# Nanobody variants against a bacterial DUF5615 domain-containing protein

Target sequence: MSAARLYVDEDVHSAVAAQLRRRGYDVTSAGESGNLGASDGAQLEFAAFQGRAILTFNVGDFCRLHTEYIRTGREHCGVIVSDQVPIGEVVKRCVRLLSTLTADELRGDTQFLGSWR

Starting nanobody (VHH), numbered sequentially along the chain: QVQLQESGGGLVQAGGSLRLSCAAAGRTSGINAMGWFRQAPGKEREFVGTMDWGGGSTYYADSVKGRFIISRDNAKNTVYLQMNSLKPEDTAVYYCAALMRLGSGSIFRTYWGQGTQVTVSS

The predicted pose of the binder on its target:
Amino acid sequence: MSAARLYVDEDVHSAVAAQLRRRGYDVTSAGESGNLGASDGAQLEFAAFQGRAILTFNVGDFCRLHTEYIRTGREHCGVIVSDQVPIGEVVKRCVRLLSTLTADELRGDTQFLGSWR
Amino acid sequence: QVQLQESGGGLVQAGGSLRLSCAAAGRTSGINAMGWFRQAPGKEREFVGTMDWGGGSTYYADSVKGRFIISRDNAKNTVYLQMNSLKPEDTAVYYCAALMRLGSGSIFRTYWGQGTQVTVSS
């Protein structure tokens, strides 16, 4: 079983990616990938192409994109949505999620980071 | 449209090596990245590895790190997958994929090849 790999959307503070990487997780960000300003759909397609789940604060758009992927027979590697909470809380919840769910369990699914307090 | 043609699949014994090729033809402008996915019988297609087209950075699934190497030939618009130390669990159809930047560059779309079978016998 392999741990999920993560792509941090541009609306999430860049320090989240750095702090998760320090804890040994494979994480990249929209800024590091040259994708600042790309549409939410492009962010998800890019993350999926790299085999990464996406972490985002844009709950509505990514829940809509998930539904579109299902309806059109396309698959992503996981969508993790969160309300805006302090950086330390985002990191803590991500560690709980990533230490509990495998990449396979996250594939094609949506997770609410608030459930991982 | 970009067209992707895989080749190099086949039957190989465990511990052996195999090299897959994927040539991009047709509309090749706008390639953002190319890479490989695989699908074993009864399983969903899974990420194997990709190469960013601008800088050439590579990314691999944990299950293949250290054994598989992605490279390219710029003159031929071709990406390769060198598969070493093959295991029976590597048996799958291997798909080439290209991430294409469309329009003004704000839209990405993934295009797929037809796949090539790799079978690793014990």

All structures and binding effects described here are computed rather than measured.

## p.Leu99Tyr, p.Phe108Tyr and p.Arg109Lys

Together, these CDR3 edits greatly reduce predicted binding. In the starting nanobody, Leu99 rests on target Phe46 and Phe49, Phe108 on target Ala42, Glu45 and Phe46, and Arg109 lies near the like-charged target Arg74. The variant has no reliable pose, so its contacts cannot explain the loss. The starting sequence remains the working design.

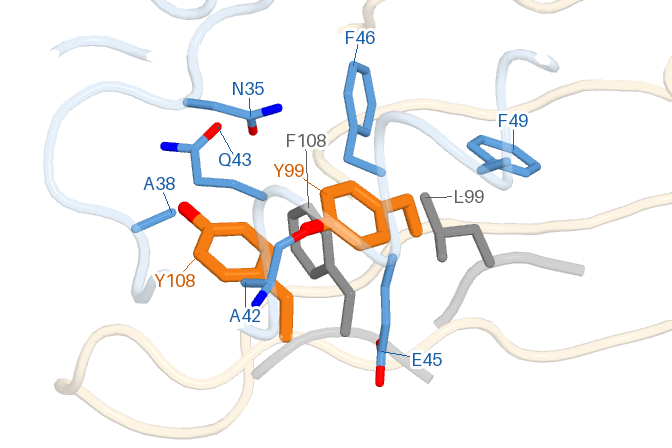
p.Leu99Tyr and p.Phe108Tyr near target Ala42, Glu45, Phe46 and Phe49, with old side chains gray, new ones orange and target residues blue. Each close-up shows one of several predicted models, with close polar atoms joined by dashes; the text counts only contacts that most of the models share.

## p.Phe108Leu

This CDR3 edit improves predicted binding and is carried forward. Leucine meets the same helical target residues as phenylalanine: Ala42, Glu45 and Phe46. The contacts alone do not explain the gain, but a smaller, more flexible hydrophobic side chain may fit this surface more easily.

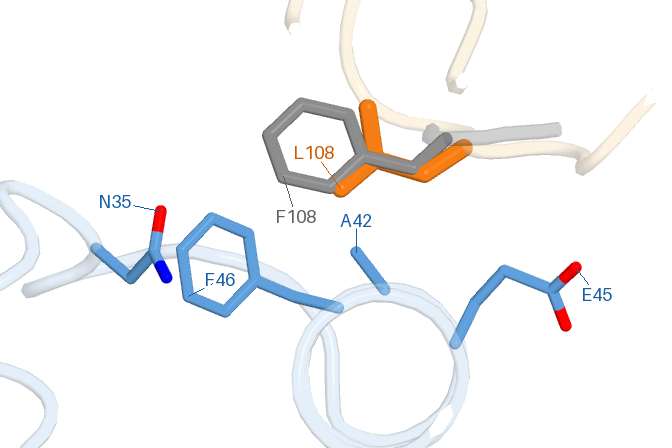
p.Phe108Leu beside target Asn35, Ala42, Glu45 and Phe46.

## p.Asp52Glu, p.Ala97Gly and p.Leu99Asn

The predicted effect is positive, and all three edits enter the working design. In CDR2, Asp52 only grazes target Gln50, whereas the longer Glu52 hydrogen-bonds to it and to target Ser33. In CDR3, Gly97 largely gives up alanine's contact with target Phe49, while Asn99 keeps leucine's contact with that ring but not with Phe46.

Binder Asn32, Asp62 and Arg101 gain hydrogen bonds to target Asn35, Ser2 and the Gly34 backbone, respectively. Binder Leu108 leaves target Glu45, and Arg109 moves away from target Arg74. The added polar contacts plausibly help, although no edit can be credited individually.

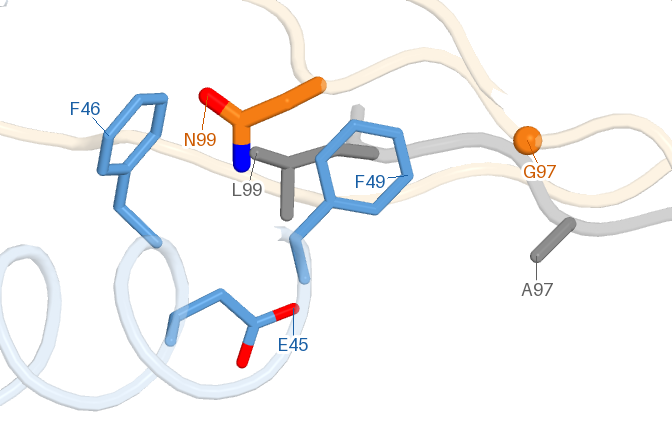
p.Leu99Asn and p.Ala97Gly beside target Glu45, Phe46 and Phe49.

## p.Ala33His

Predicted binding falls sharply with this CDR1 edit, which is discarded. Alanine sits against target Phe49; histidine also reaches Phe46 and hydrogen-bonds to Gln50. However, the hydrogen bonds from binder Asn32 to target Asn35 and from binder Glu52 to target Ser33 disappear. The larger side chain may shift the nanobody at a cost that its new contacts cannot repay.

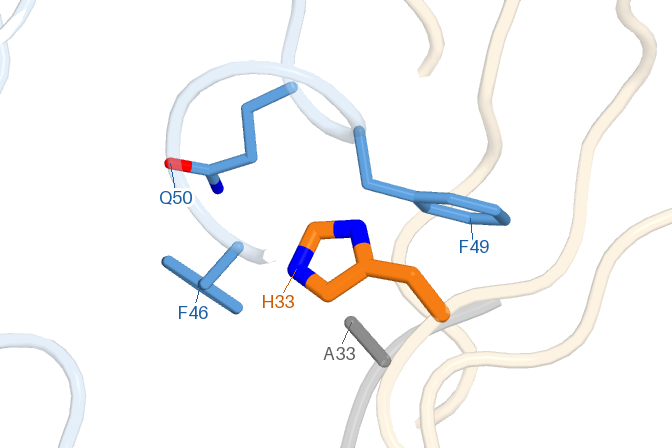
p.Ala33His beside target Phe46, Phe49 and Gln50.

## p.Asn99Tyr, p.Leu108Phe and p.Thr110Asp

This CDR3 combination has a strongly negative predicted effect and is not kept. It adds aromatic bulk where Asn99 and Leu108 meet the target helix, and replaces Thr110, which hydrogen-bonds to target Glu45. Aspartate could repel that glutamate, but no dependable pose is available to show it.

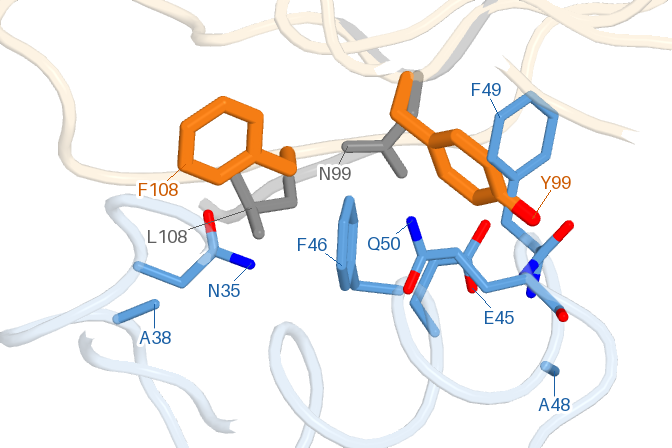
p.Leu108Phe and p.Asn99Tyr laid onto the working design's pose, near target Asn35, Glu45, Phe46 and Phe49.

## p.Ala33Trp, p.Gly97Trp and p.Arg101Gln

Predicted binding is much reduced, and the edits are dropped. Tryptophans replace two very small residues beside target Phe49, and CDR3 loses the arginine that hydrogen-bonds to target Gly34 and Asn35. Crowding is a reasonable inference, although the variant's placement is uncertain.

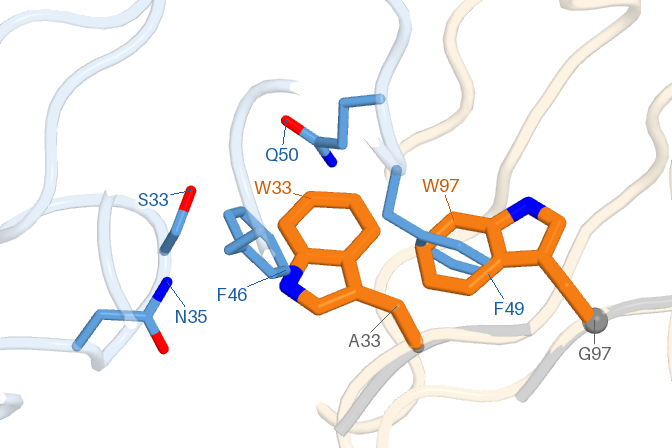
p.Ala33Trp and p.Gly97Trp superposed on the working design's pose, near target Phe46, Phe49 and Gln50.

## p.Tyr59Trp, p.Ala98Ile and p.Leu108Thr

These edits are set aside after a large drop in predicted binding. Beforehand, CDR2 Tyr59 lies against target Thr28, Gln50 and Arg52, and CDR3 Ala98 skims target Phe49. Leu108 spans target Asn35, Ala38, Ala42 and Phe46, a surface that the shorter threonine may cover poorly. With no trustworthy pose, the cause remains open.

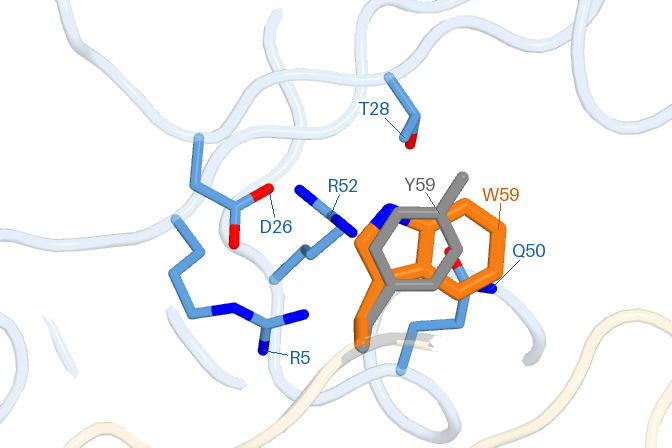
p.Tyr59Trp placed on the working design's pose, near target Thr28, Gln50 and Arg52.

## p.Ala98Leu, p.Ile107Pro and p.Thr110Leu

The predicted effect of these CDR3 edits is markedly negative, and none is retained. Ala98 and Ile107 make only marginal contact with target Phe49 and Ala42, respectively. Proline restricts the backbone, and leucine at 110 lacks the hydroxyl that bonds to target Glu45. Either could matter, but the complex is too uncertain to tell.

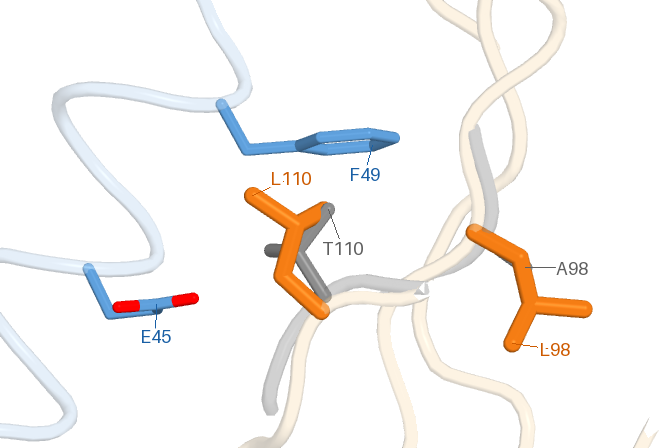
p.Thr110Leu and p.Ala98Leu laid onto the working design's pose, beside target Glu45 and Phe49.

## p.Thr110Ser

Predicted binding is improved, and this CDR3 serine joins the working design. It preserves threonine's backbone and side-chain hydrogen bonds to target Glu45, and now packs against that glutamate instead of Phe49. Removing the methyl group may let the hydroxyl settle more comfortably. The gain comes despite lost contacts from binder Tyr59 to target Gln50 and lost hydrogen bonds from binder Asp62 and Arg101 to target Ser2 and Asn35.

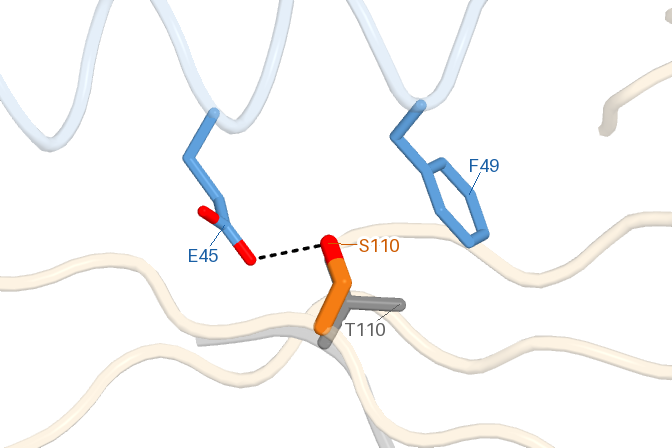
p.Thr110Ser beside target Glu45 and Phe49.

## p.Asn99Met

Methionine at this CDR3 position reduces predicted binding substantially and is not adopted. Asn99 by now touches target Phe46 and Phe49, and methionine adds Glu45. Meanwhile, binder Asn32, Tyr59 and Leu108 lose their interactions with target Asn35, Thr28 and Ala38, respectively. The longer side chain may disturb the wider fit, even though its hydrophobicity suits aromatic neighbors.

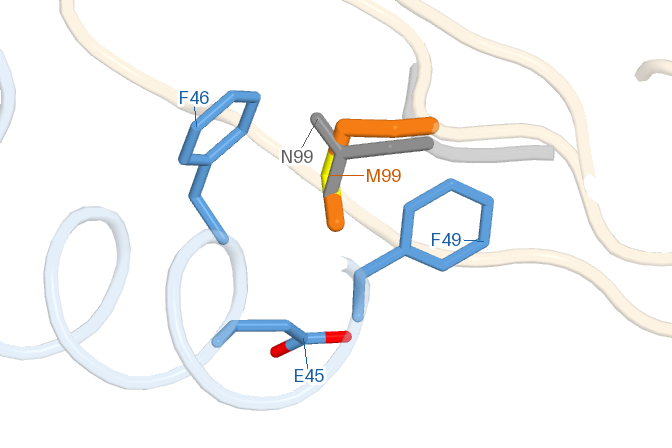
p.Asn99Met beside target Glu45, Phe46 and Phe49.

## p.Asn32Tyr, p.Glu52Asn and p.Ile107Pro

Predicted binding is far weaker, so the working design stands. The edits replace CDR1 Asn32, bonded to target Asn35, and CDR2 Glu52, bonded to target Ser33 and Gln50, while placing proline in CDR3. Disruption of these hydrogen bonds is plausible, but the variant yields no credible pose.

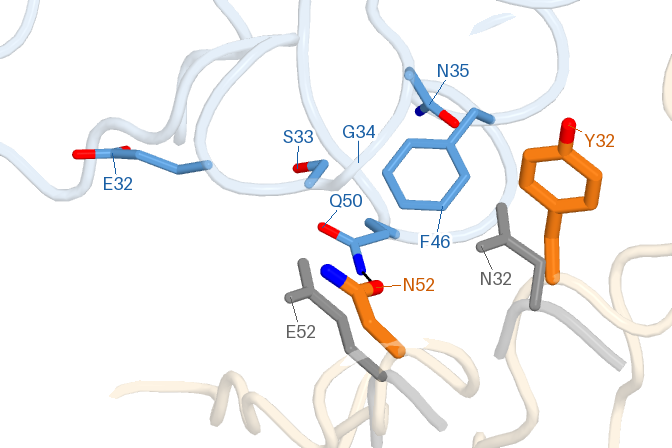
p.Glu52Asn and p.Asn32Tyr near target Ser33, Asn35 and Gln50.

## p.Thr50Ile, p.Tyr59Val and p.Ile107Val

A strongly negative predicted effect rules out this set. In CDR2, Thr50 contacts target Phe49 and Gln50, and Tyr59 contacts target Thr28; CDR3 Ile107 is peripheral. Isoleucine removes a hydroxyl and valine at 59 shortens the reach, but the modelled complex is too unreliable to assign a cause.

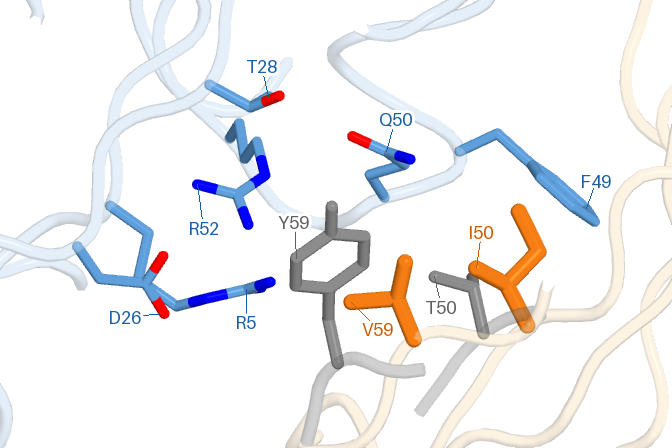
p.Thr50Ile and p.Tyr59Val near target Thr28, Phe49 and Gln50.

## p.Glu52Arg, p.Ala98Leu and p.Ile107Thr

Predicted binding drops steeply, and the variant is abandoned. Arg52 bonds to the target Ser33 backbone and touches Phe46, but lacks glutamate's bond to Gln50. Leu98, like alanine, hardly meets target Phe49, and Thr107 makes no stable contact. Binder Asn32 also loses its bond to target Asn35, suggesting that the polar network is weakened.

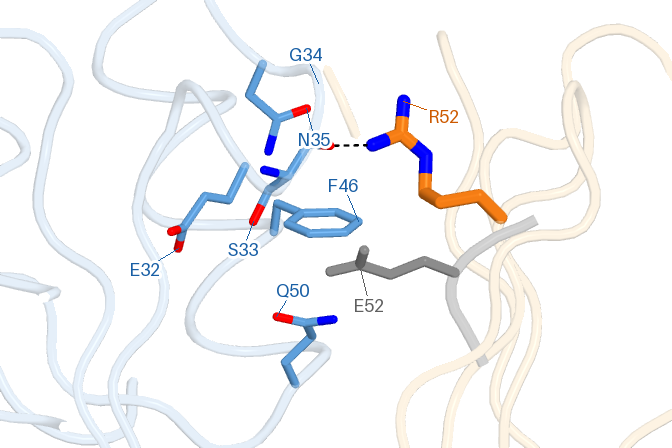
p.Glu52Arg near target Ser33, Asn35, Phe46 and Gln50.

## p.Thr50Ser, p.Arg101Tyr and p.Leu108Ser

The predicted effect is large and negative, leaving the working design as it is. Ser50 trades packing for a hydrogen bond to target Gln50, which binder Glu52 no longer bonds to. Tyr101 bonds to target Asn35 instead of the Gly34 backbone. Of leucine's broad footprint, Ser108 retains only target Ala42. The new hydrogen bonds apparently do not compensate for what is lost.

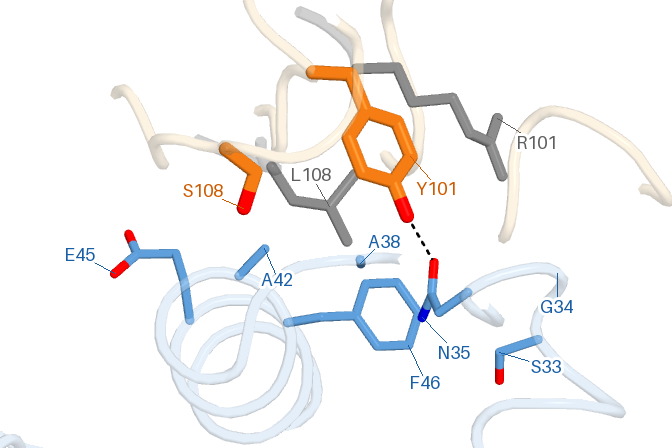
p.Leu108Ser and p.Arg101Tyr near target Gly34, Asn35, Ala42 and Phe46.

## p.Glu52Asp, p.Asn99Tyr and p.Leu108Phe

These edits reduce predicted binding considerably and are not carried forward. The shorter Asp52 loses glutamate's hydrogen bonds to target Ser33 and Gln50, and Phe108 touches only target Ala42. Tyr99 adds packing on target Glu45 and a bond to the Ala42 backbone, but binder Asn32 releases target Asn35. As with methionine, extra contact at 99 accompanies losses elsewhere.

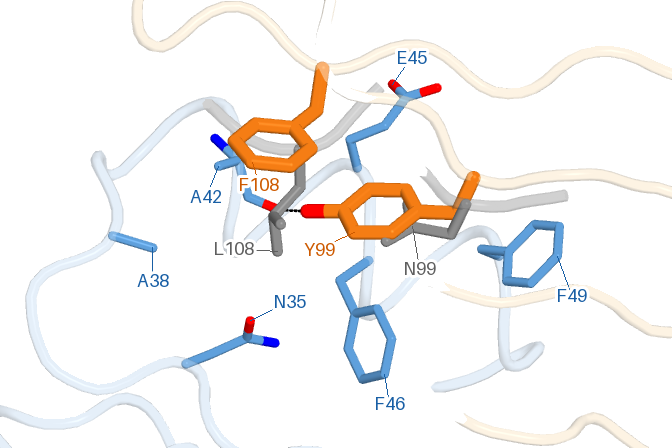
p.Asn99Tyr and p.Leu108Phe near target Ala42, Glu45, Phe46 and Phe49.

## p.Ser110Gln

This single CDR3 edit lowers predicted binding severely, so serine stays. No reliable pose emerges. Glutamine can donate hydrogen bonds, but it may be too long to reproduce the close backbone and side-chain pairing that serine and threonine make with target Glu45.

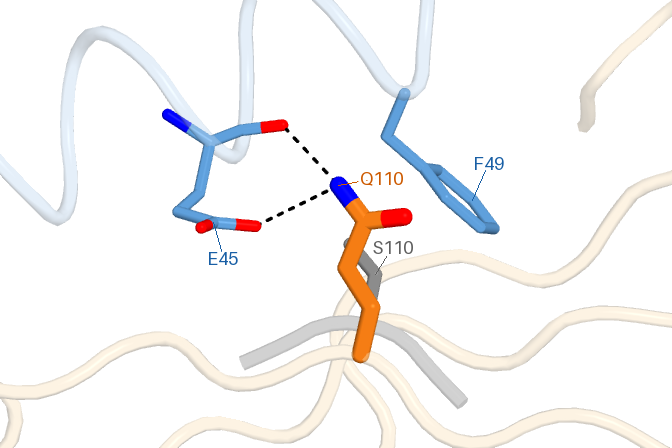
p.Ser110Gln beside target Glu45 and Phe49.

## p.Glu52Asn, p.Leu108Phe and p.Ser110Glu

Predicted binding is heavily reduced, and the set is rejected. Asn52 keeps the bond to target Gln50 but not Ser33, while Phe108 retains leucine's partners. Glu110 replaces the hydrogen bonds to target Glu45 with a like-charge encounter, a likely contributor that this combination cannot isolate.

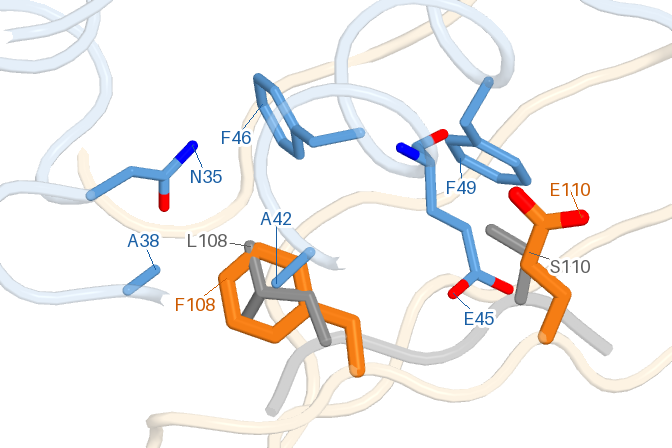
p.Leu108Phe and p.Ser110Glu near target Ala42, Glu45, Phe46 and Phe49.

## p.Arg101His

The predicted effect is negative, though more moderate, and arginine is retained in CDR3. Arg101 hydrogen-bonds to the target Gly34 backbone, whereas histidine finds no lasting partner. Binder Leu108 also loses target Asn35 and Ala38. Arginine's reach probably helps hold CDR3 against this target loop.

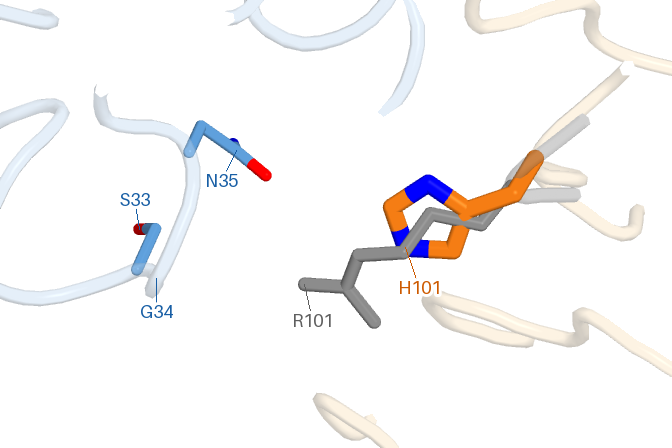
p.Arg101His near target Ser33, Gly34 and Asn35.

## p.Gly97Arg, p.Ala98Pro and p.Ile107Val

These CDR3 edits greatly reduce predicted binding and are discarded. The original residues only brush target Phe49 or Ala42. A bulky arginine followed by proline could distort the base of the loop, but the uncertain pose leaves this unresolved.

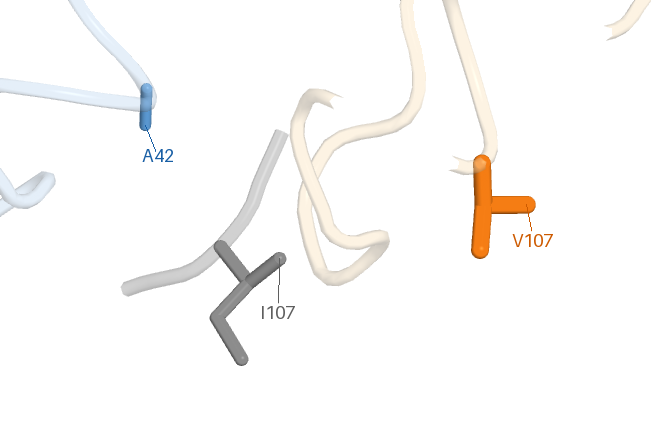
p.Ile107Val laid onto the working design's pose, beside target Ala42.

## The resulting design

The best design carries p.Asp52Glu, p.Ala97Gly, p.Leu99Asn, p.Phe108Leu and p.Thr110Ser. Its predicted binding is greatly improved over the start, and its interface is modelled with confidence.

Final sequence: QVQLQESGGGLVQAGGSLRLSCAAAGRTSGINAMGWFRQAPGKEREFVGTMEWGGGSTYYADSVKGRFIISRDNAKNTVYLQMNSLKPEDTAVYYCGANMRLGSGSILRSYWGQGTQVTVSS

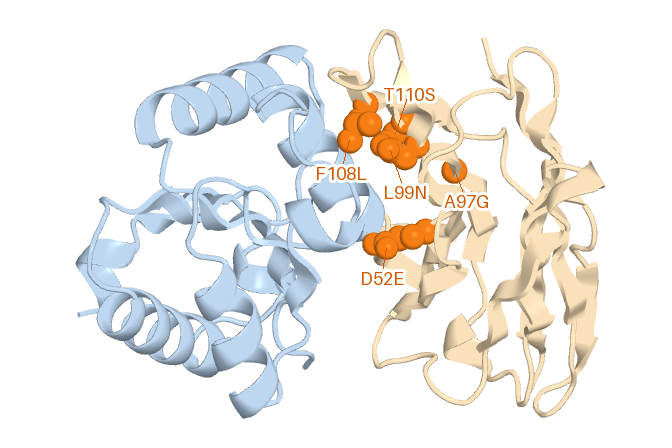
The whole final complex, with the target pale blue, the nanobody pale orange and side chains that differ from the start shown as orange spheres.

## What the predictions favor

The interface centers on the target helix bearing Ala42, Glu45, Phe46, Phe49 and Gln50. Binder Ala33, Thr50, Asn99 and the framework residues Phe37 and Trp112 surround target Phe49, while framework Phe47 lies on target Arg5, Gln50 and Gly51. The predictions favor compact side chains at binder positions 33 and 99, leucine over phenylalanine at 108, and a small hydroxyl at 110 facing target Glu45, with serine preferred to threonine.

Along the target's Ser33 to Ser39 stretch, they favor polar groups with suitable reach. Binder Glu52 bridges target Ser33 and Gln50, Asn32 bonds to target Asn35, Arg101 reaches the target Gly34 backbone, and the Ser106 backbone pairs with target Ser39. Of these positions, only 101 is tested alone.

The predictions argue against added bulk around target Phe49, a long side chain at binder position 110 and a short one at 101. On weaker evidence from combined edits, they also disfavor negative charge opposite target Glu45, small polar residues at binder position 108 and proline in CDR3.